Mutating a nanobody against the type III secretion chaperone SycN

The target is SycN: MSVGNQVLAEFGHSMGMGDLTWPDSGVVVLEFESRGELYLEDRDDALLVYLVRNIDTRGGTLNLLKNALQLCHYRQVLPYVVQVGLRGESSLVFLIRLPANEANLPELERVLDTLTNLHDRVRVE

The starting nanobody, numbered sequentially rather than by an antibody scheme, is: QVQLVESGGGLAKPGGSLRLSCVATGTDVNPYRSGWYRQAPGKDRELVAEINSDGNINYADSVKGRFTISRDDAKNAVYLQMSDLKSEDTAVYYCNIFSNRKRGGVQRIKIYWGQGTRVTVSS

A model of the two together, with the target as the first chain:
């Protein structure tokens, strides 16, 4: 069972973006000025939630990427399993997969905060 | 790349009128929802008026019957006509525009905010 429009609409409202509905592609992008680009991708049994930020590659790119990997290490105390990736040359991605039966407004808000915090902590060094 | 430019603020006397304008410049704006918010000193930003994609309009109770929101799709502009102004209407007024674009089948939603225009109502 995929995530329904009601959960998406509640999330949109809580983020100040109004009632959202799934397009045919099953992918919605919310562009935040400070958080980055939040992707919500509906799959049959899950919701993929990932936050993308461009990183400044001019100084300390290796250290930034090293920090990102360390923050997602399996021994970290995180409430979710977080995947990290680099899209293209400079787009850092943190991704959390929510099972469809766990995808509700409180979980989405907690996931967004988790992803935001990870991106913020990557830059702190 | 989209910029919102607000204008029309300033000083008014009680009972007076002002017309705020908000013009979106840039490419591929595709607005579906627009609104005016205000923030008085020491207070939270509050909704004043909004108009959504199907033309439905909502007003804050405090401005109903005195303020009118409208839009001009050809100019990508949103207006707020303020009449019968009161001292409690003193605030910085911000417009916003919700952009909904489809690119490669993906729905992309972004909120643009203006920098604000000050309205002062005093005798």
């Amino acid at each position: 069972m995929s995530v329904g429009n009601q959960v998406l609409a509640e999330f949109g409202h809580s983020m100040g973006m109004g009632d959202l509905t799934w397009p045919d592609s099953g992918v919605v992008v919310l562009e935040f000025e400070s958080r980055g680009e939040l992707y919500l991708e509906d799959r049959d049994d899950a919701l993929l939630v990932y936050l993308v930020r461009n990183i400044d590659t001019r100084g300390g790119t290796l250290n930034l990427l090293k920090n990102a990997l360390q923050l997602c290490h399996y021994r970290q105390v995180l409430p979710y399993v977080v995947q990290v990736g680099l899209r293209g040359e400079s787009s850092l991605v943190f991704l959390i997969r929510l099972p469809a039966n766990e995808a509700n407004l409180p979980e989405l808000e907690r996931v967004l905060d988790t992803l935001t915090n990870l991106h913020d902590r990557v830059r702190v060094e | 790349q989209v910029q919102l430019v607000e204008s029309g603020g300033g000083l008014a006397k009680p009972g007076g009128s002002l017309r705020l304008s908000c013009v979106a410049t840039g490419t591929d704006v595709n607005p579906y929802r627009s609104g005016w918010y205000r923030q008085a000193p020491g207070k939270d930003r509050e909704l004043v008026a909004e108009i959504n994609s199907d033309g439905n309009i909502n007003y804050a109770d405090s401005v109903k019957g005195r303020f009118t929101i409208s839009r001009d799709d050809a100019k990508n502009a949103v207006y707020l006509q303020m009449s019968d102004l009161k001292s409690e209407d003193t605030a910085v007024y911000y417009c916003n525009i919700f952009s909904n674009r489809k690119r490669g089948g993906v729905q992309r939603i972004k909120i643009y905010w203006g920098q604000g225009t000050r309205v002062t109502v005093s005798s």

Every structure and change in binding described here is computed from a model, not measured.

1. What happens when the nanobody takes Phe98Val and Arg108Gly, both in CDR3? This variant is predicted to bind more weakly than the starting design, which remains the incumbent. Neither can be placed reliably on SycN, so there are no contacts to explain the difference.

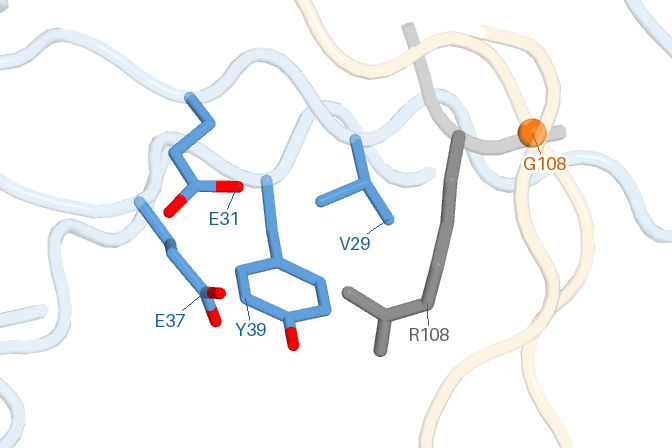
Arg108Gly near SycN's Val29, Glu31, Glu37 and Tyr39, with the old side chain gray, the new one orange and the target's residues blue. Each close-up shows one of several predicted models, with close polar atoms joined by dashes; the description keeps to bonds found in a majority of the models.

2. And Phe98Val alone? It is predicted to be advantageous, and this variant becomes the incumbent. The nanobody now takes a definite position, with Val98 against the target's Met17, perhaps because valine fits where a phenyl ring is too bulky. The comparison also identifies Arg108Gly as the liability in the first variant.

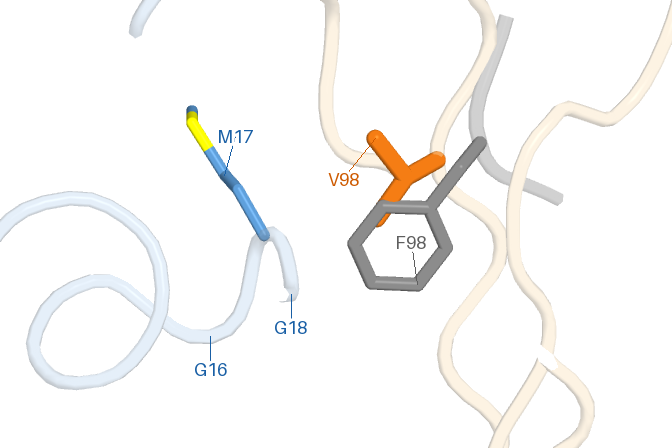
Phe98Val beside the target's Gly16, Met17 and Gly18.

3. How does CDR3 respond to Gln107Leu with Arg108Tyr? Tighter binding is predicted, and both mutations are kept. Leu107 retains glutamine's contact with SycN's Pro23 and its backbone hydrogen bonds to Val27 and Val29, while also reaching Val28. Tyr108 stays against the target's Val29 but forfeits arginine's salt bridges to Glu31 and Glu37, and the nanobody's Arg33 loses its hydrogen bond to SycN's Gly16. Better nonpolar contact along this valine-rich strand may outweigh those losses.

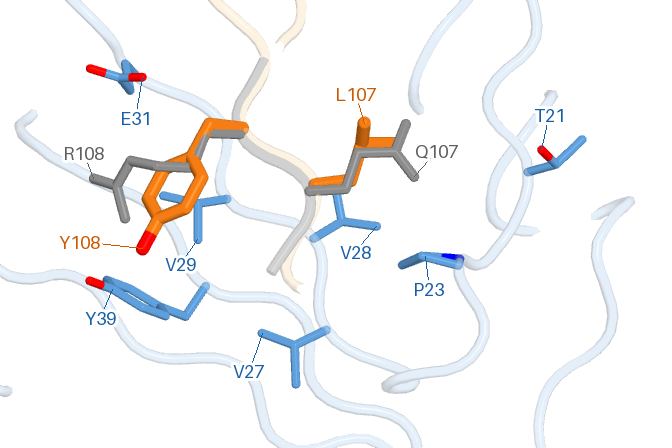
Gln107Leu and Arg108Tyr with SycN's Pro23, Val27, Val28, Val29 and Glu31.

4. What of Arg101Met and Tyr108Asn, in the same loop? They are predicted to be severely damaging, so the incumbent stands. Arg101 had formed a salt bridge with the target's Glu31, and Tyr108 had rested on Val29; now the model finds no dependable arrangement. Losing the charge, the ring or both could be responsible.

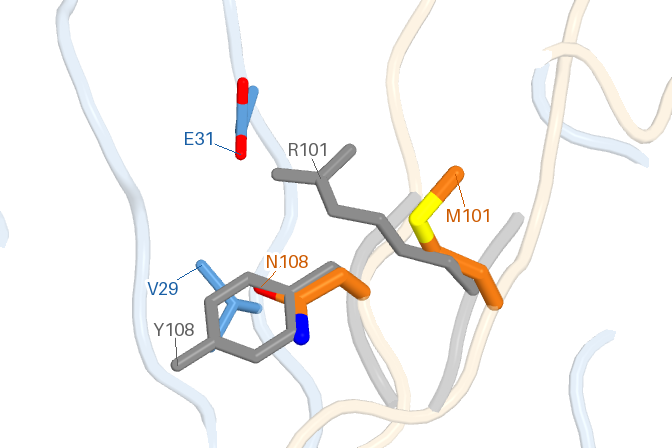
Tyr108Asn and Arg101Met near the target's Val29 and Glu31.

5. Suppose two side chains shorten, through Arg33Asn in CDR1 and Ile109Val in CDR3? The variant is predicted to bind more tightly and takes over. Asn33 only grazes SycN's Gly18, which arginine had lain against. Val109 preserves isoleucine's contacts with the target's Met17, Leu20 and Leu30 and its backbone bonds to Val29 and Glu31. These contacts do not explain the gain.

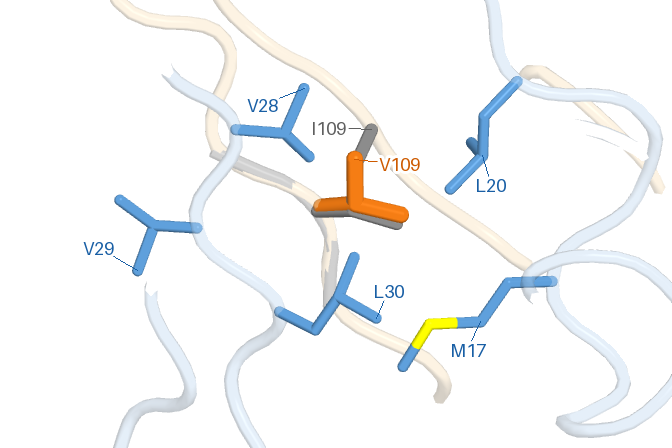
Ile109Val among SycN's Met17, Leu20 and Leu30.

6. Where do Val98Ile and Tyr108Leu lead? To much weaker predicted binding, and neither is retained. In the incumbent these positions meet SycN's Met17 and Val29, respectively, but the variant has no reliable placement. Both replacements are hydrophobic, which suggests that shape matters as well as greasiness.

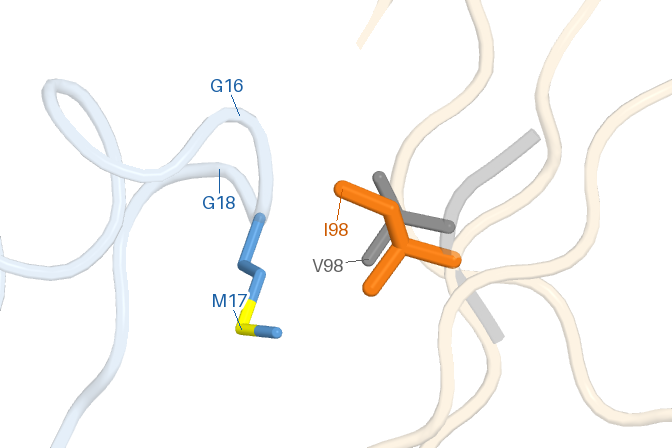
Val98Ile next to the target's Gly16, Met17 and Gly18.

7. What follows from Asn100Glu and Ile111Ala in CDR3? The pair is predicted to be advantageous and is carried forward. Position 100 has no lasting contact with SycN before or after. Ala111 still meets the target's Met17 but no longer Gly16, while Glu50 in CDR2 gains a hydrogen bond to SycN's His13. A smaller residue at 111 may let the nanobody settle differently, though neither mutation is tested alone.

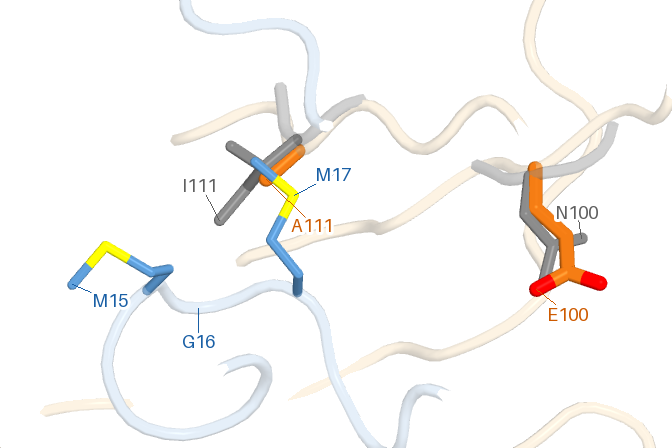
Ile111Ala and Asn100Glu, shown with SycN's Met15, Gly16 and Met17.

8. How about Leu107Asp together with Ala111His? Binding is predicted to be far weaker, leaving the incumbent in place. Asp107 keeps the backbone bonds and the contact with SycN's Pro23 but loses Val28. His111 stays on the target's Met17 and adds hydrogen bonds to the backbone of Met15 and Gly16. The nanobody's Tyr32 and Tyr108 also gain contacts, with SycN's Asp19 and Glu31. A charge in nonpolar surroundings at 107, or added bulk at 111, plausibly costs more than all this returns.

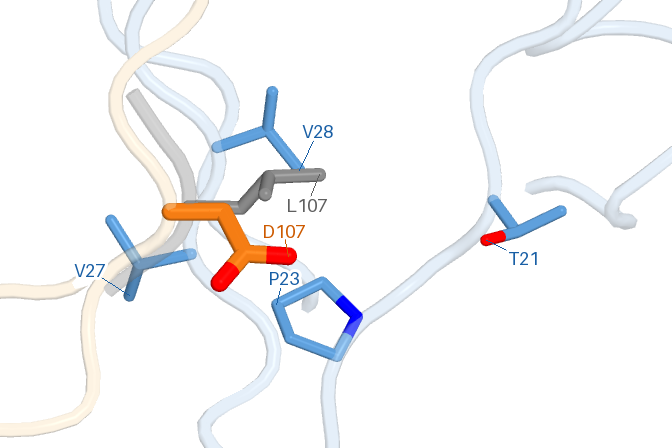
Leu107Asp with the target's Thr21, Pro23, Val27 and Val28.

9. What if Val98Ile is paired with Tyr108Gly? This variant is predicted to bind more weakly and is set aside. Ile98 meets SycN's Met17 as valine does, but Gly108 hardly reaches Val29, where tyrosine had lain. Glycine removes surface and loosens the backbone, a likely cost, although isoleucine may contribute too.

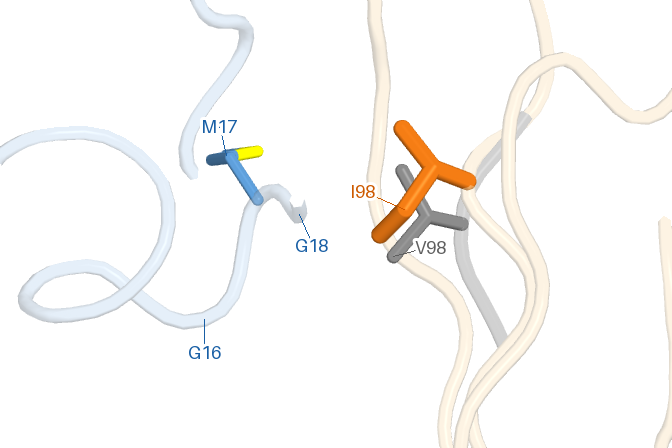
Val98Ile alongside SycN's Gly16, Met17 and Gly18.

10. How do the CDR3 mutations Asn96Gly and Leu107Phe fare? They are predicted to be very damaging, and the incumbent holds. Gly96 cannot supply asparagine's hydrogen bond to the backbone of the target's Gly16. Phe107 keeps leucine's partners, including SycN's Pro23 and Val28. The missing bond is the visible suspect, but the ring may also fit poorly.

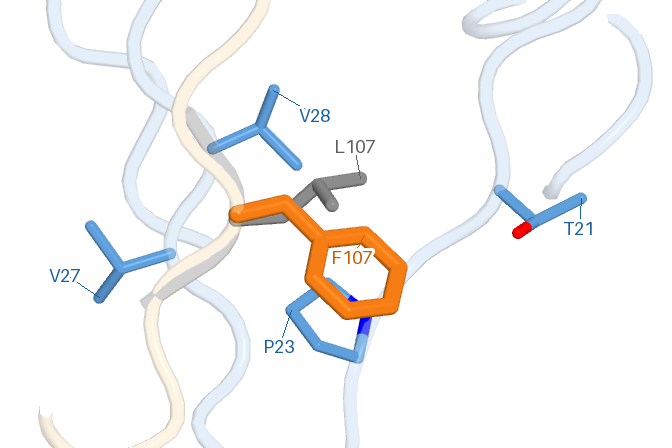
Leu107Phe near the target's Pro23, Val27 and Val28.

11. What comes of combining Asp28Lys and Pro31Val in CDR1, Ile57Ala in CDR2 and Lys110Arg in CDR3? The result is predicted to bind more tightly, and all four enter the incumbent. The first three positions make no persistent contact with SycN in either form. Arg110 lies against the target's Glu31 as lysine did, and the nanobody's Tyr108 now touches that glutamate too. This may help, but no single mutation can take the credit.

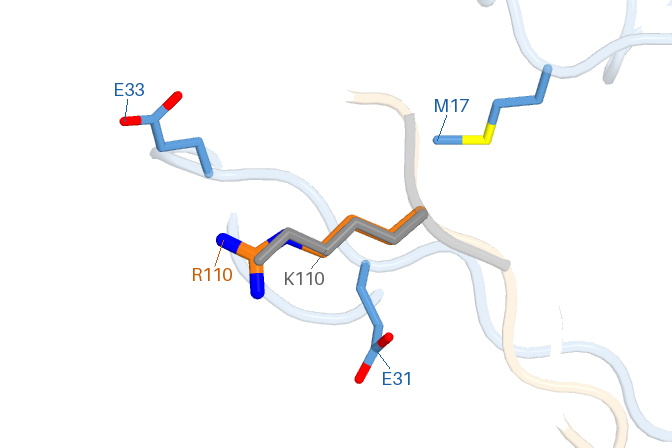
Lys110Arg with SycN's Met17, Glu31 and Glu33.

12. What does Val109Glu do on its own? It is predicted to be damaging, so valine stays. The backbone bonds to SycN's Val29 and Glu31 survive, as does contact with Leu20, but Met17 and Leu30 are lost. A carboxylate appears ill suited to this hydrophobic patch even when the strands remain paired.

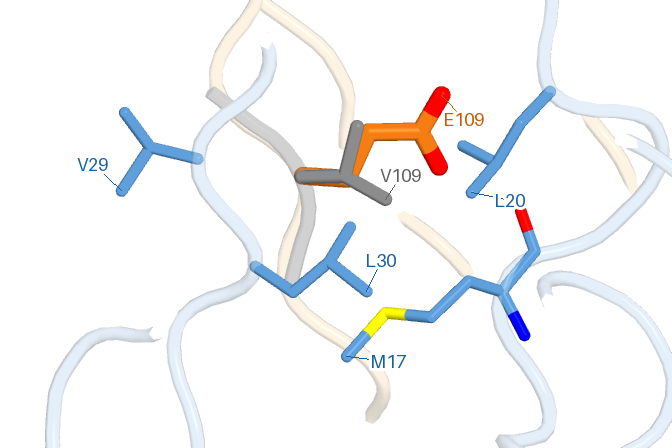
Val109Glu amid the target's Met17, Leu20, Val29 and Leu30.

13. Which way do Tyr32His in CDR1 and Arg110Lys move things? They are predicted to be tolerated, with binding about unchanged, and the incumbent is kept. Histidine takes over tyrosine's hydrogen bond to the backbone of SycN's Asp19. Lys110 remains against the target's Glu31 and adds a salt bridge to Glu33, without a net benefit for the pair.

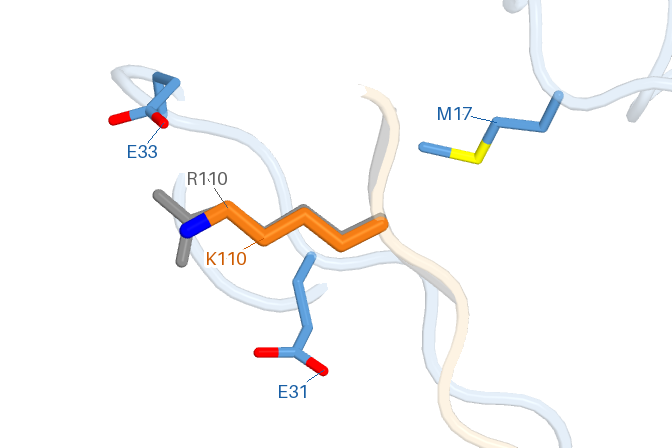
Arg110Lys beside SycN's Met17, Glu31 and Glu33.

14. What about the single mutation Asn96Thr? Weaker binding is predicted, and asparagine remains. The hydrogen bond to SycN's Gly16 backbone disappears, probably because threonine's polar group has a shorter reach. Elsewhere the nanobody's Tyr37 bonds to the backbone of the target's His13, and Glu50 leans on that histidine. However, Glu50 also nears SycN's Asp19, where like charges may repel.

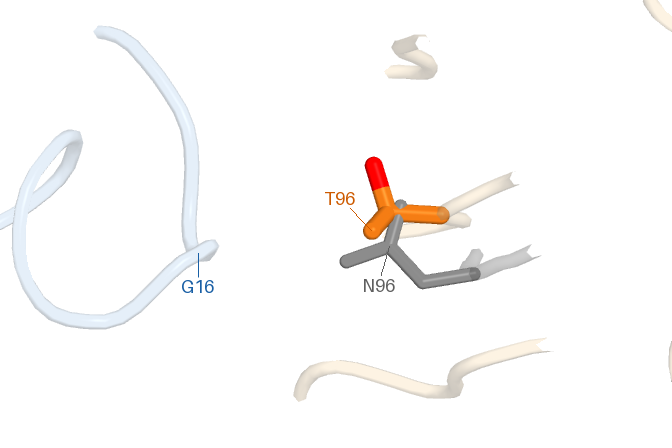
Asn96Thr next to the target's Gly16.

15. How does Glu50Asp in CDR2 combine with Gly105Asn, Arg110Asn and Ala111Val in CDR3? The variant is predicted to bind much more weakly and is dropped. The shorter Asp50 loses the hydrogen bond to SycN's His13. Asn105 keeps the backbone bond to the target's Ser25, while Asn110 and Val111 still meet its Glu31 and Met17. The lost bond, lost positive charge at 110 and extra bulk at 111 are all possible causes.

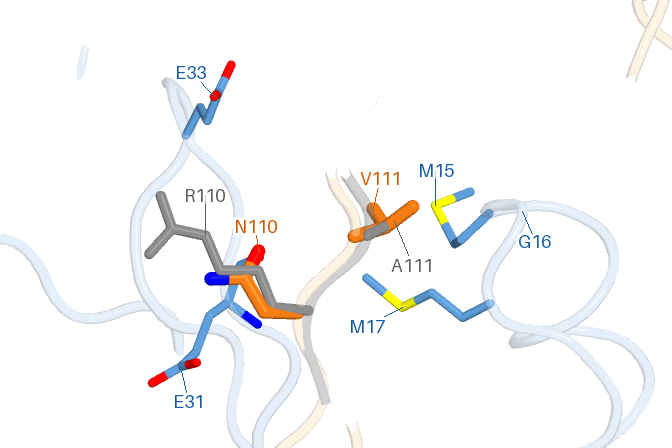
Ala111Val and Arg110Asn with SycN's Gly16, Met17, Glu31 and Glu33.

16. And if the only change is Val98Arg? It is predicted to be highly damaging, and the incumbent carries on. Arginine touches the target's Gly18 as well as Met17, but the nanobody's Tyr32 and Glu50 lose their hydrogen bonds to SycN's Asp19 and His13. A long, charged side chain here seems to push neighbouring parts of the interface out of place.

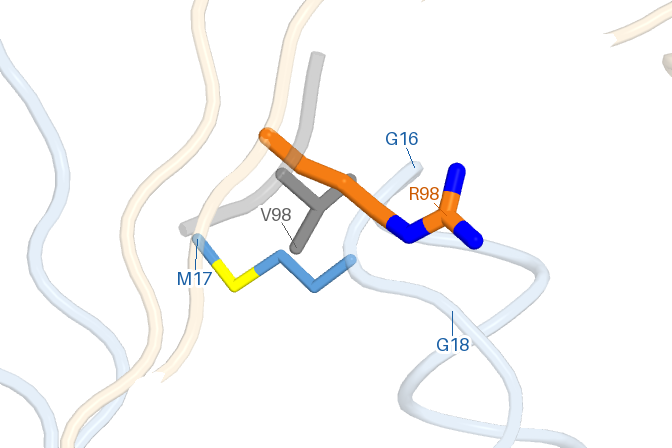
Val98Arg beside the target's Gly16, Met17 and Gly18.

17. What results from Asn96Tyr with Tyr108Leu? Predicted binding is far weaker, so neither is adopted. Tyr96 merely brushes SycN's Gly16 and Gly18, without asparagine's hydrogen bond, while Leu108 maintains contact with the target's Val29 and Glu31. The bond to SycN's Asp19 backbone passes from the nanobody's Tyr32 to Asn33, and Glu50 approaches that like-charged aspartate. Losing the bond at 96 fits the earlier setbacks there, although leucine may share the blame.

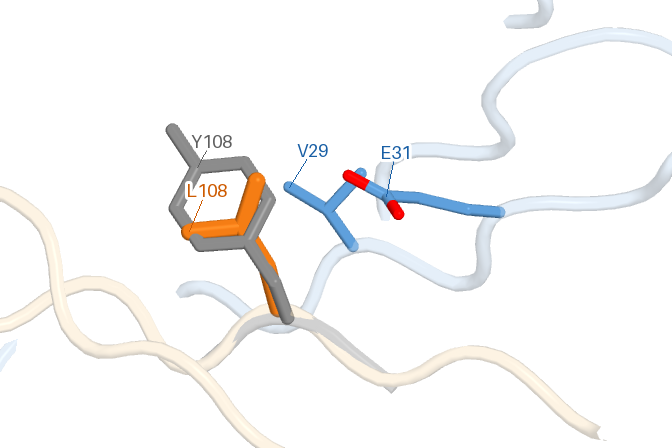
Tyr108Leu near SycN's Val29 and Glu31.

The best design overall is variant 11, predicted to bind far more tightly than the start, with a confidently modelled interface. It carries Asp28Lys, Pro31Val, Arg33Asn, Ile57Ala, Phe98Val, Asn100Glu, Gln107Leu, Arg108Tyr, Ile109Val, Lys110Arg and Ile111Ala.

Its sequence is: QVQLVESGGGLAKPGGSLRLSCVATGTKVNVYNSGWYRQAPGKDRELVAEINSDGNANYADSVKGRFTISRDDAKNAVYLQMSDLKSEDTAVYYCNIVSERKRGGVLYVRAYWGQGTRVTVSS

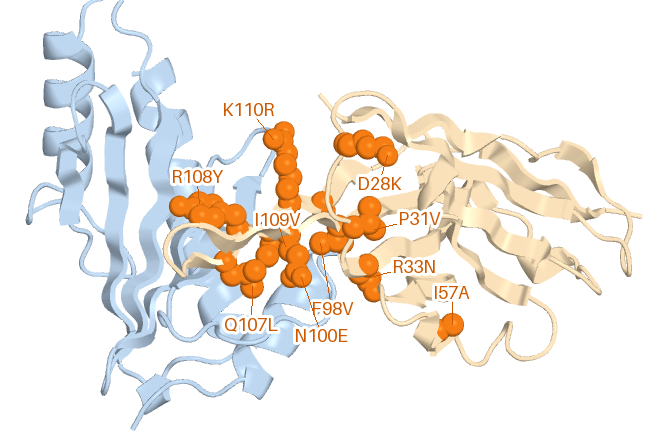
The whole final complex, with SycN pale blue, the nanobody pale orange and the side chains that differ from the start as orange spheres.

What, then, does SycN want from a binder? The predictions favor a CDR3 that pairs its backbone, at 107 and 109, with the target's strand from Val27 to Glu31 and covers it with largely nonpolar side chains. Val106 meets SycN's Val27, Leu107 its Pro23 and Val28, Tyr108 its Val29 and Glu31, and Val109 its Met17, Leu20 and Leu30. Around the target's Met17 they favor compact residues, most clearly valine at 98 and, less certainly, alanine at 111, with the framework's Trp113 against SycN's Gly16.

The favored design also has polar groups that reach their partners: the nanobody's Asn96, Glu50 and Tyr32 bond to the target's Gly16, His13 and Asp19, respectively, and its Gly105 backbone to Ser25. Positive side chains at 101 and 110 sit by SycN's Glu31. Isolated changes argue against phenylalanine or arginine at 98, glycine at 108, glutamate at 109 and threonine at 96. Combined changes also caution against aspartate or phenylalanine at 107, leucine or asparagine at 108, shortening Glu50 and removing the charge at 101. Added contacts alone do not ensure tighter predicted binding.